# Minibinder variants against a Moorena TPR repeat-containing protein

The target was a TPR repeat-containing protein from Moorena.

Target sequence: MKPTYLTISSLGLATILTGFTATVYAQQEPLPVPVIIRSEPDNQKPTSKQEPTNTEAQPVEEKPATTQAQPVEEKPATTQAQPVEEKPATTQAQPVEEKPATTEKPSVEKDPFNTELPVRTIPRMSAVEFYNRGVDQLDNGNYPEAMANFKQALQLEPYDPDINYNLGYVHHIQGNYQEAIDNYTAAIKIKTDYGEAYSNRGYAYFVQKKFIEAIADFSKAIALTPDNDTVYLSRGNAYSEVDNYFQAIADYDRALSINPKNAMAYYQRGLTRSKLKQYQAAVADYTETLKIEPTFADAFYKRGLARLDLNKVEEAIQDFKKAADLFQEQGRTENYQEAMEAIKKL

Starting binder sequence: MSDKEERKKIRKAFRRQLEAAIENLIKRATDDPEEREMLRKRAKYFIEKFDEEAEEFLKKVKDKRSREARRKLFHLFFNYAFQQAYVFIFNDS

Here is the predicted structure of the unmutated complex.
């Protein structure tokens, strides 16, 4: 069976596009029983997520920076901002495995509102058509309309994990991180080996400063797709936020063994090594960053700082000058002033 | 549509999505208008790098509207949006 995803060898893309096979986990949870048209009246619980049927966008206002000094134990995890394998709009009407709204037992009866069309054969739009419109609206920047169309698709195919994933994606770009988490969670409950939903949920947890939950989700994504340097980098970042620098560096090392051209992995390892006062190793990492991304002004600045700690003042001044030039070219005036102040103090 | 025009259309859609996601991260990180503007300028560098990498990817892909190509662009988008968000928020440690 061919992998669903292909790895691409361009710089940032190689890390995103692994998924040639979800690692098989034995399915440990039974899938939820599909909600089969039970009329509402039963004691339908709100599906676990977030409890209330109302929105409950967790406020997402805290900058993390900090830690919850709890190292992680839960393993969430999965990544890849794959928008699902669903088919694009042009496709088949298969948004959802369960109920293509149209193919039940064929029974041609009068439509009370339209005597020419059988009620059961043609809803106004199929789930696939709503899904495809959602994608088109997303591409046009019409996020509320994209979401409305994905919600309609979900009503028609409530057990399609890919529709839930796309709803999570749209919420994610709109900054509705708790709703994104809820939709990724729903996708995972339907498809327990949905690597991309784990990693995207981990990203949303990370923005909420829920680093333990993010680490757990990234760990699950790694278990499902172990050759994804992006998820190792992200878990390393989360470990660094909880001051677990040993595990952070181990994850950066693994990201770099998978993709030796991952400039951000070098940069983040350098930052962590600077925090550990391993300045010579940090300079080497910033240097690798700059070989890959020569206009990354922050790496020049951080290398200059590390070089100062090594008493390499002239080299630090050259790094600060280069950082200042790049900051100015990029319109980053406060960072330019920081670099010039650093030079002035020397 | 020419190959170049198709690549530009796809990059524009995904760049717009990236800019929206980054703007929301900036607004979450601070209410200070001057700080927001500094973060937007920094974000511009990474948005341009995304655009370059997306272009290089799209030059190598024959069927750019395929579901697989879109999934790959989504992966690139998440990498920039949410790793860059980490850098913006925690970049001075």
């Amino acid at each position: 069976m061919k992998p669903t995803y292909l790895t691409i060898s361009s710089l940032g893309l190689a890390t995103i596009l692994t998924g040639f096979t979800a690692t098989v986990y034995a399915q440990q949870e039974p899938l939820p029983v599909p909600v089969i048209i039970r009329s509402e009246p039963d004691n339908q619980k709100p599906t676990s997520k977030q409890e209330p049927t109302n929105t409950e966008a967790q406020p997402v206002e805290e900058k993390p920076a900090t830690t919850q000094a709890q190292p992680v134990e839960e393993k969430p995890a999965t990544t890849q901002a794959q928008p699902v394998e669903e088919k694009p709009a042009t496709t088949q009407a298969q948004p959802v495995e369960e109920k293509p709204a149209t193919t039940e037992k064929p029974s041609v009866e009068k439509d009370p509102f339209n005597t020419e069309l059988p009620v059961r054969t043609i809803p106004r739009m199929s789930a696939v058509e709503f899904y495809n419109r959602g994608v088109d609206q997303l591409d046009n920047g019409n996020y509320p309309e994209a979401m409305a169309n994905f919600k309609q698709a979900l009503q028609l195919e409530p057990y399609d994990p890919d529709i839930n994933y796309n709803l999570g994606y749209v919420h994610h770009i709109q900054g509705n991180y708790q709703e994104a988490i809820d939709n990724y969670t729903a996708a995972i409950k339907i498809k327990t080996d949905y690597g991309e939903a784990y990693s995207n949920r981990g990203y949303a947890y990370f923005v909420q400063k829920k680093f333990i939950e993010a680490i757990a989700d990234f760990s699950k994504a790694i278990a499902l797709t172990p050759d994804n340097d992006t998820v190792y980098l992200s878990r390393g970042n989360a470990y660094s936020e909880v001051d677990n620098y040993f595990q952070a560096i181990a994850d950066y090392d693994r990201a770099l063994s998978i993709n030796p051209k991952n400039a951000m992995a070098y940069y983040q390892r350098g930052l962590t090594r600077s925090k550990l006062k391993q300045y010579q190793a940090a300079v080497a990492d910033y240097t690798e960053t700059l070989k890959i991304e020569p206009t990354f002004a922050d790496a020049f600045y951080k290398r200059g700082l590390a070089r100062l700690d090594l008493n390499k003042v002239e080299e630090a001044i050259q790094d600060f000058k280069k950082a200042a030039d790049l900051f100015q070219e990029q319109g980053r005036t406060e960072n330019y002033q920081e670099a010039m102040e650093a030079i002035k103090k020397l | 549509m020419s190959d170049k025009e198709e690549r530009k259309k796809i990059r524009k859609a995904f760049r717009r999505q990236l800019e929206a996601a980054i703007e929301n991260l900036i607004k979450r990180a601070t209410d200070d208008p001057e700080e927001r503007e500094m973060l937007r300028k920094r974000a511009k560098y990474f948005i341009e790098k995304f655009d370059e990498e997306a272009e290089e990817f799209l030059k190598k892909v024959k069927d750019k509207r395929s579901r697989e190509a879109r999934r790959k662009l989504f992966h690139l988008f998440f990498n920039y949006a949410f790793q860059q968000a980490y850098v913006f928020i925690f970049n001075d440690s």

All structures and outcomes below were computed with a structural model, and remain plausible predictions that no measurement has checked.

Round 1. The replacement Arg16→Glu, in binder helix 1, sent computed binding sharply down. Arginine had hydrogen-bonded to the backbone of target Asp139 and rested against Asn140, whereas the variant could not be placed reliably. A negative charge beside Asp139 was probably repelled, and glutamate could not donate a hydrogen bond there. The starting design was kept.

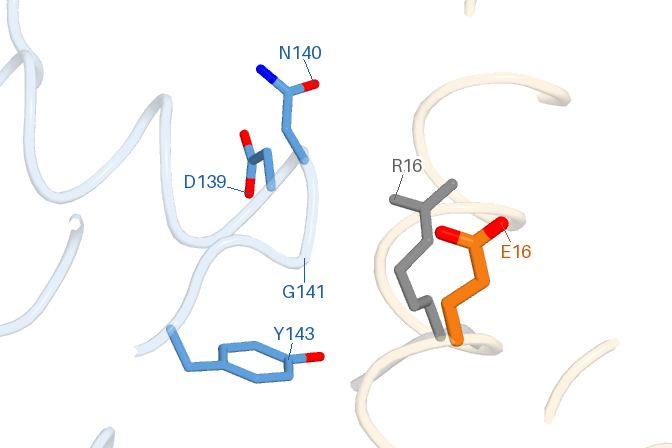
Arg16→Glu overlaid on the earlier pose near target Asp139 and Asn140, with the old side chain gray, the new one orange and target residues blue. Only one of the repeated predictions is pictured each time, with dashes for its possible hydrogen bonds; only those that persist from model to model count as bonds in the text.

Round 2. With Ala21→Arg, Arg42→Val and Arg71→Thr, one in each binder helix, computed binding went far down. Ala21 had sat against target Ile173, Arg42 had lain against the like-charged target Arg332, and Arg71 had no consistent partner. No dependable pose emerged. A long, charged side chain may have fitted poorly against Ile173, but the three effects could not be separated, and none of the replacements was kept.

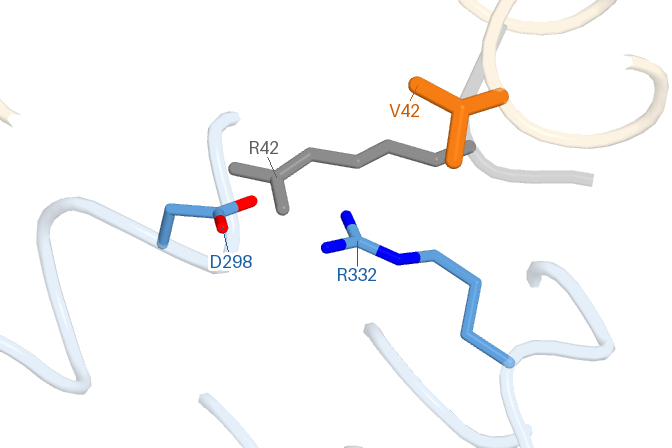
Arg42→Val overlaid on the earlier pose, with target Asp298 and Arg332.

Round 3. Tyr45→Ser, in helix 2, brought computed binding down steeply and was dropped. Tyrosine had hydrogen-bonded to target Thr295, while serine made no lasting contact. The binder shifted, and its Asn24 lost a hydrogen bond to the backbone of target Gln174. Serine retained a hydroxyl group but presumably lacked the reach to use it.

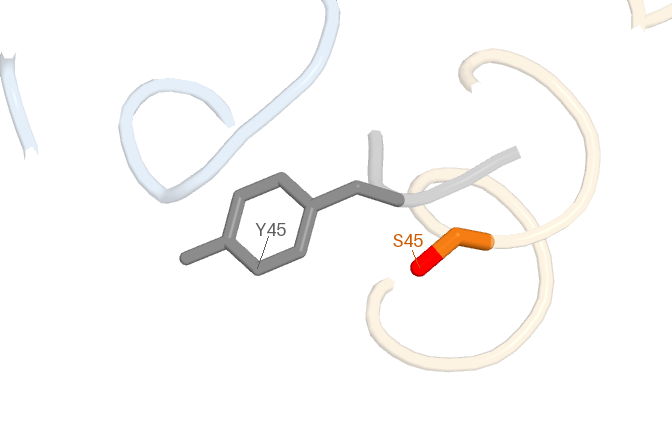
Tyr45→Ser, with the old binder overlaid on the new pose and no target residue near enough to draw.

Round 4. Lys60→Thr in helix 2 was combined with Arg71→Trp and His75→Trp in helix 3, and computed binding went down heavily. Neither Lys60 nor Arg71 had held a steady contact, and His75 had only grazed target Glu196. The variant had no trustworthy pose and was set aside. Two bulky indole rings might have crowded the interface, although the sparse original contacts did not explain the loss.

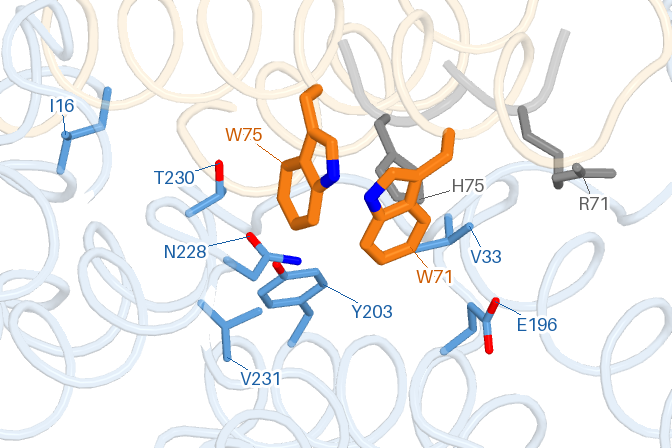
His75→Trp and Arg71→Trp, with target residues including Glu196, Tyr203 and Thr230.

Round 5. Phe46→Thr in helix 2, with Arg70→Tyr and Tyr86→Gly in helix 3, drove computed binding far down. Phe46 had no regular partner, but Arg70 had formed a salt bridge with target Asp139. Tyr86 had lain against target Phe206, Asn237 and Glu241, hydrogen-bonding to the last. The variant could not be positioned with confidence and was discarded. Losing either the charge pair or the aromatic surface could have contributed, as could glycine's tendency to loosen a helix.

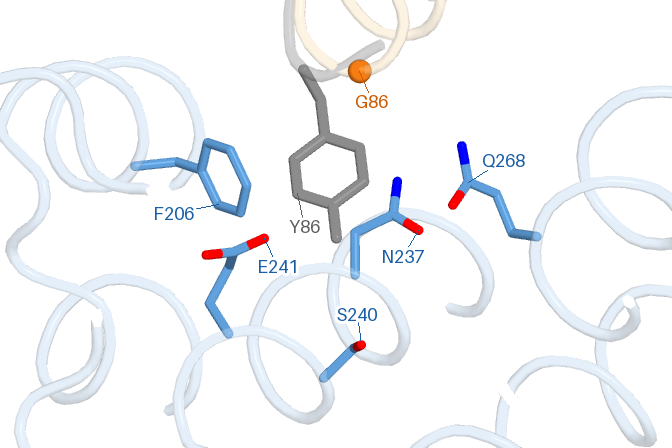
Tyr86→Gly overlaid on the earlier pose, near target Phe206, Asn237 and Glu241.

Round 6. Arg71→Ile alone, in helix 3, took computed binding sharply down and left the pose uncertain. Because this arginine had no persistent contact in the starting complex, the contacts offered no explanation. The result did suggest that losing Arg71 could have contributed in rounds 2 and 4. Arginine stayed.

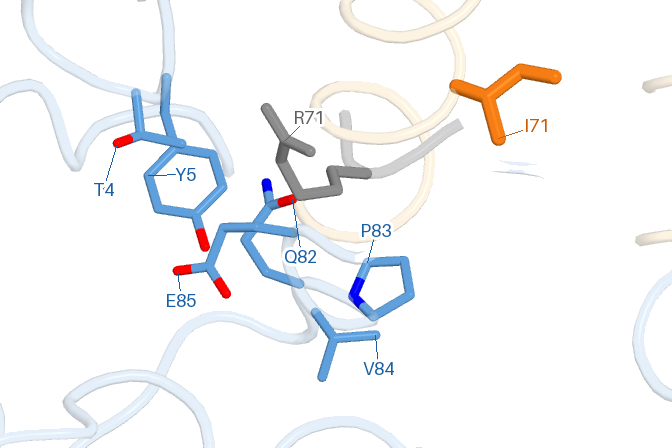
Arg71→Ile overlaid on the earlier pose, near target Thr4, Tyr5 and Gln82 through Glu85.

Round 7. After Ala21→Trp in helix 1 and Phe74→Ile and His75→Met in helix 3, computed binding was again far down. Ala21 had touched target Ile173, Phe74 had leaned on target Tyr169, and His75 had brushed target Glu196. Tryptophan may have been too large for alanine's space, but with three replacements and no credible pose, the cause remained open. The set was not retained.

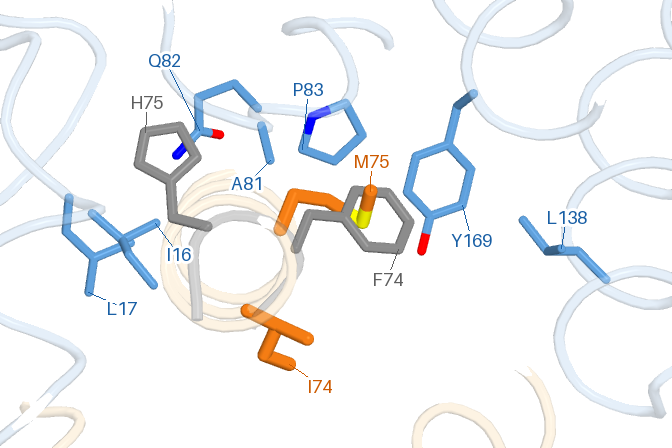
His75→Met and Phe74→Ile overlaid on the earlier pose, with target residues including Leu138 and Tyr169.

Round 8. Arg28→Phe in helix 1, with Arg67→Lys and Phe74→Tyr in helix 3, left computed binding about level. In a shifted pose, Phe28 preserved the contacts with target Tyr177 and Val207, and Tyr74 still met target Tyr169. Lys67 gave up arginine's contacts with target Glu85 and Lys87 and its salt bridge to Asp162, making a backbone hydrogen bond with target Gln94 instead. The combination was tolerated but not carried forward.

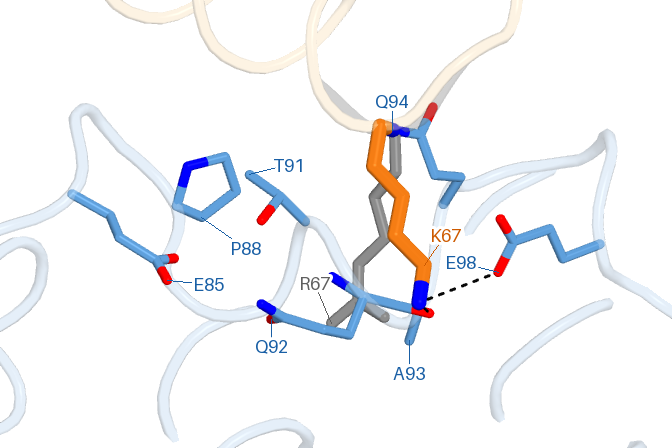
Arg67→Lys, with target residues including Glu85 and Gln94.

Round 9. Asn91→Asp, in the binder's terminal loop, made little difference to computed binding. A hydrogen bond to target Asp298 became a close approach of two negative charges. The pose shifted, and binder Arg16 gained a hydrogen bond to the backbone of target Asn140, which may have offset the repulsion. The starting design remained the best design so far.

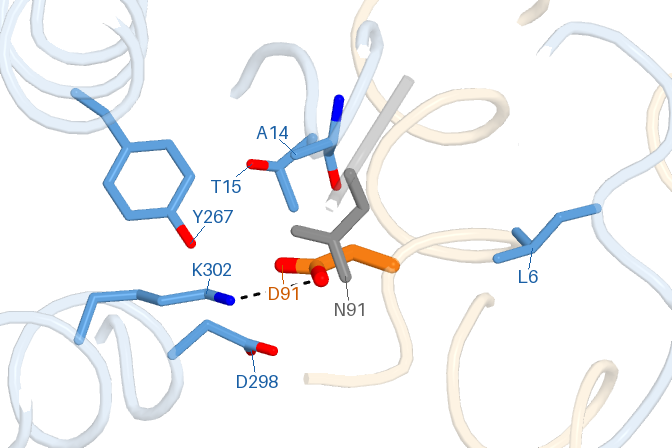
Asn91→Asp, near target Tyr267, Asp298 and Lys302.

Round 10. Gln17→Val in helix 1 came with Arg67→Asn and Lys72→Val in helix 3, and computed binding went down by a wide margin. Gln17 had nestled among target Leu138, Tyr143 and Ile173 while hydrogen-bonding to Tyr169. Binder Arg67 had paired with target Asp162, whereas Lys72 had no stable partner. No reliable pose remained, and the set was dropped. Valine could not reproduce glutamine's side-chain hydrogen bond, nor asparagine the salt bridge, but neither loss was tested alone.

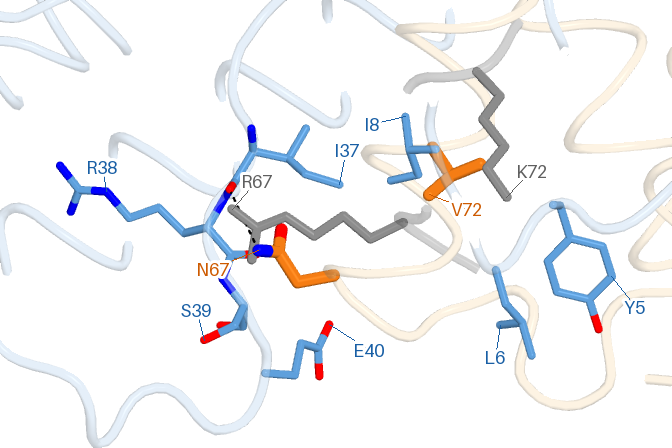
Arg67→Asn and Lys72→Val, near target Tyr5, Leu6, Ile8 and Ile37 through Glu40.

Round 11. Asn24→Phe, in helix 1, pushed computed binding far down and was not kept. Asparagine had hydrogen-bonded to the backbone of target Ile173 and Gln174 and touched Gly175. Phenylalanine found no lasting partner, and the binder adopted a different pose. This stretch of accessible backbone probably suited a slim polar side chain better than a bulky ring.

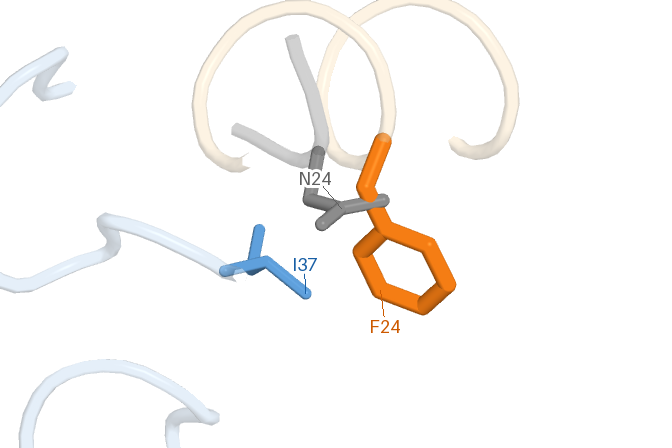
Asn24→Phe, with the old binder overlaid on the new pose, near target Ile37.

Round 12. With Phe78→Tyr, in helix 3, computed binding went down. Phenylalanine had fitted against target Tyr169, His172 and Asn200. Tyrosine hydrogen-bonded to Asn200 but lay against target Pro32 and Tyr203 in a different pose. The original pocket may have had too little room for the added hydroxyl, and the replacement was dropped.

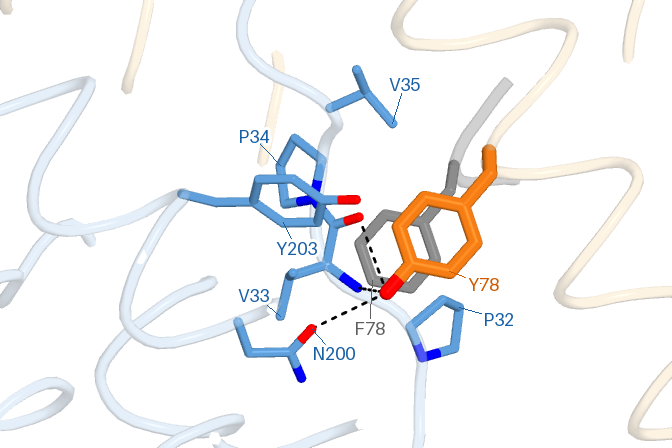
Phe78→Tyr, with the old binder overlaid on the new pose, near target Pro32, Asn200 and Tyr203.

Round 13. With Phe78→Leu, at the same helix 3 position, computed binding went up. Leucine held the contacts with target Tyr169, His172 and Asn200 and added Tyr203. As the pose shifted, binder Arg71 gained packing and a backbone hydrogen bond with target Tyr165, and binder His75 reached target Ser199. Binder Asn24, Arg28 and Phe82 lost touch with target Gly175, Val207 and Tyr203, respectively. The smaller nonpolar side chain plausibly let helix 3 settle more snugly among the target's rings. This became the best design so far.

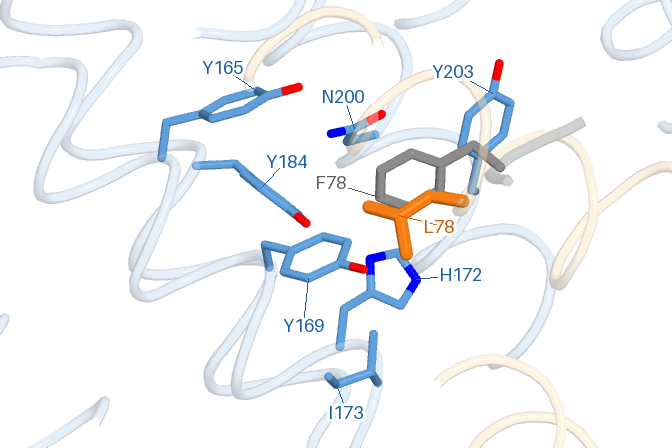
Phe78→Leu, among target Tyr169, His172, Asn200 and Tyr203.

Round 14. Asn24→Gln, Arg42→Lys and Phe74→Gln, one per helix, left computed binding essentially unchanged from the Leu78 design. Gln24 hydrogen-bonded to the target backbone at Gly175 instead of Ile173 and Gln174. Lys42 lost arginine's salt bridge to target Asp298 and stayed near Arg332. Gln74 kept target Tyr169 but traded contacts with Leu138 and Tyr165 for a hydrogen bond to Asn166. In the shifted pose, binder Arg71 gained a salt bridge to target Asp162, while binder Arg65 lost one to target Asp136. Gains and losses seemed to cancel, and the set was not adopted.

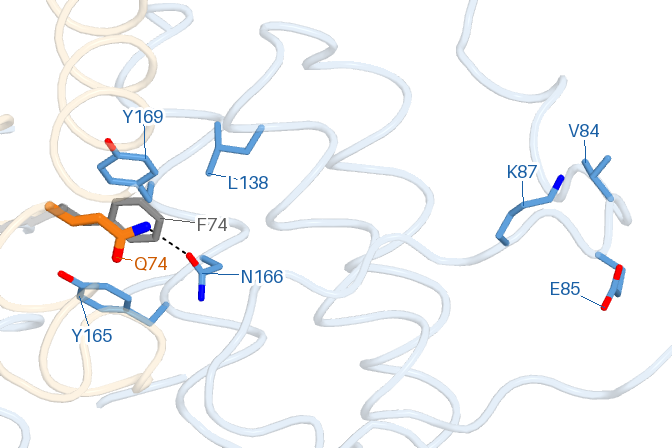
Phe74→Gln, near target Leu138, Tyr165, Asn166 and Tyr169.

Round 15. Asn24→Gln in helix 1, with Phe77→Ala and Phe88→Met in helix 3, moved computed binding up. Gln24 rested on target Gln174 and Gly175 without asparagine's hydrogen bonds. Ala77 only skimmed target Tyr169, where phenylalanine had pressed against both Tyr169 and Ile173. Met88 retained target Phe296 and Asp298 and added Met264 and Tyr267, perhaps because its flexible chain followed the surface better than a rigid ring. The pose shifted, bringing binder Ala20 and Ala21 against target Tyr143 and Ile173 and pairing binder Arg71 with target Asp162, while binder Leu25 left target Val207. No single replacement could be credited, and all three joined Leu78 in the best design so far.

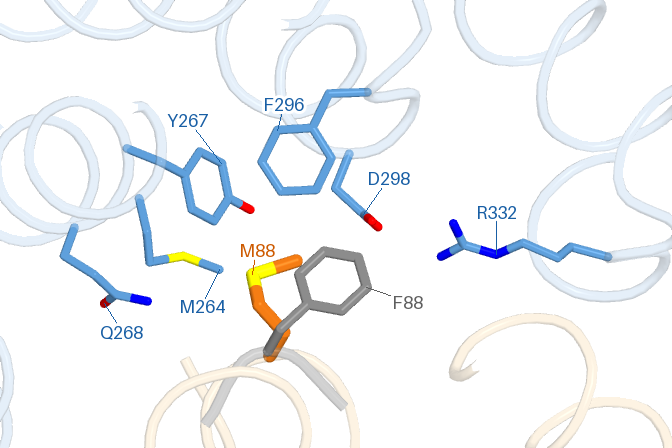
Phe88→Met, near target Met264, Tyr267, Phe296 and Asp298.

Round 16. After Arg16→Gly, in helix 1, computed binding held roughly steady. The hydrogen bond to the backbone of target Asp139 gave way to one between the glycine backbone and target Tyr143. The pose shifted, and binder Ser93 gained a hydrogen bond to target Glu241. Although the surrounding design had changed, this suggested that round 1 suffered more from adding glutamate than from removing arginine. Arg16 was retained.

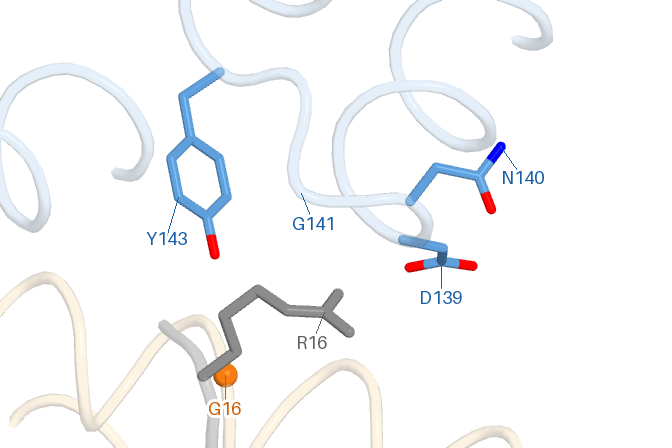
Arg16→Gly, with target Asp139, Asn140, Gly141 and Tyr143.

Round 17. Phe74→Leu, in helix 3, produced no appreciable change in computed binding. Leucine kept target Tyr165 and Tyr169 but no longer reached Leu138. With a shift in pose, binder Leu25 and Arg28 met target Val207, while binder Gln17 lost target Tyr143 and binder Phe82 lost target His172 and Tyr177. An aromatic ring appeared dispensable here, but the replacement was not carried forward.

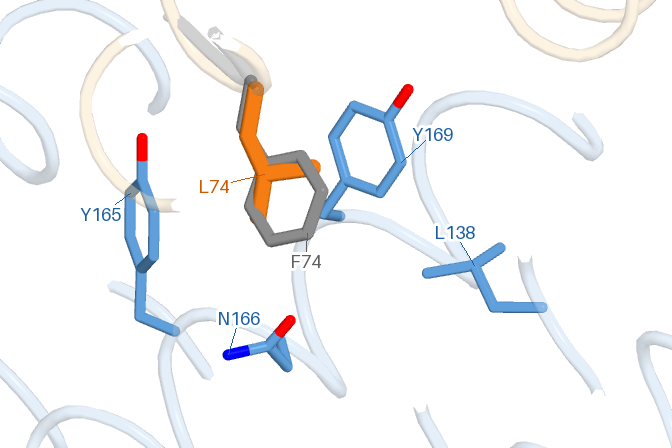
Phe74→Leu, with target Leu138, Tyr165, Asn166 and Tyr169.

The best design overall came from round 15 and carried Asn24→Gln, Phe77→Ala, Phe78→Leu and Phe88→Met. Its computed binding was far above that of the start, and its interface was predicted with confidence.

Final binder sequence: MSDKEERKKIRKAFRRQLEAAIEQLIKRATDDPEEREMLRKRAKYFIEKFDEEAEEFLKKVKDKRSREARRKLFHLALNYAFQQAYVMIFNDS

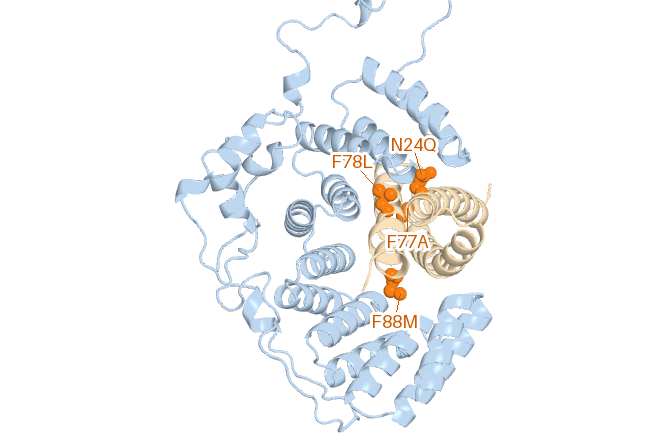
The whole final complex, with the target pale blue, the binder pale orange and side chains that differ from the start as orange spheres.

The predictions favored a binder whose helix 3 laid nonpolar side chains along the target's tyrosine-rich surface. The clearest preference was at binder position 78, where leucine outperformed phenylalanine and tyrosine did worst. Binder Phe82, Tyr86 and Val87 covered the patch around target Phe206 and Val207, while position 74 accepted several kinds of side chain. A small residue at 77, methionine at 88 and glutamine at 24 were favored as a group.

Around this core, the favored design set binder Arg67, Arg70 and Arg71 against the target's acidic Asp139, Asp160 and Asp162, and used binder Gln17, Asn79 and Gln83 for hydrogen bonds. Single replacements argued for keeping arginine at binder position 71 and tyrosine's reach at 45, and for avoiding a negative charge at 16, a bulky ring at 24 and extra bulk at 78. Large residues at 21 and the loss of binder Gln17, Arg70 or Tyr86 also accompanied much lower predicted binding, but were tested only in combinations.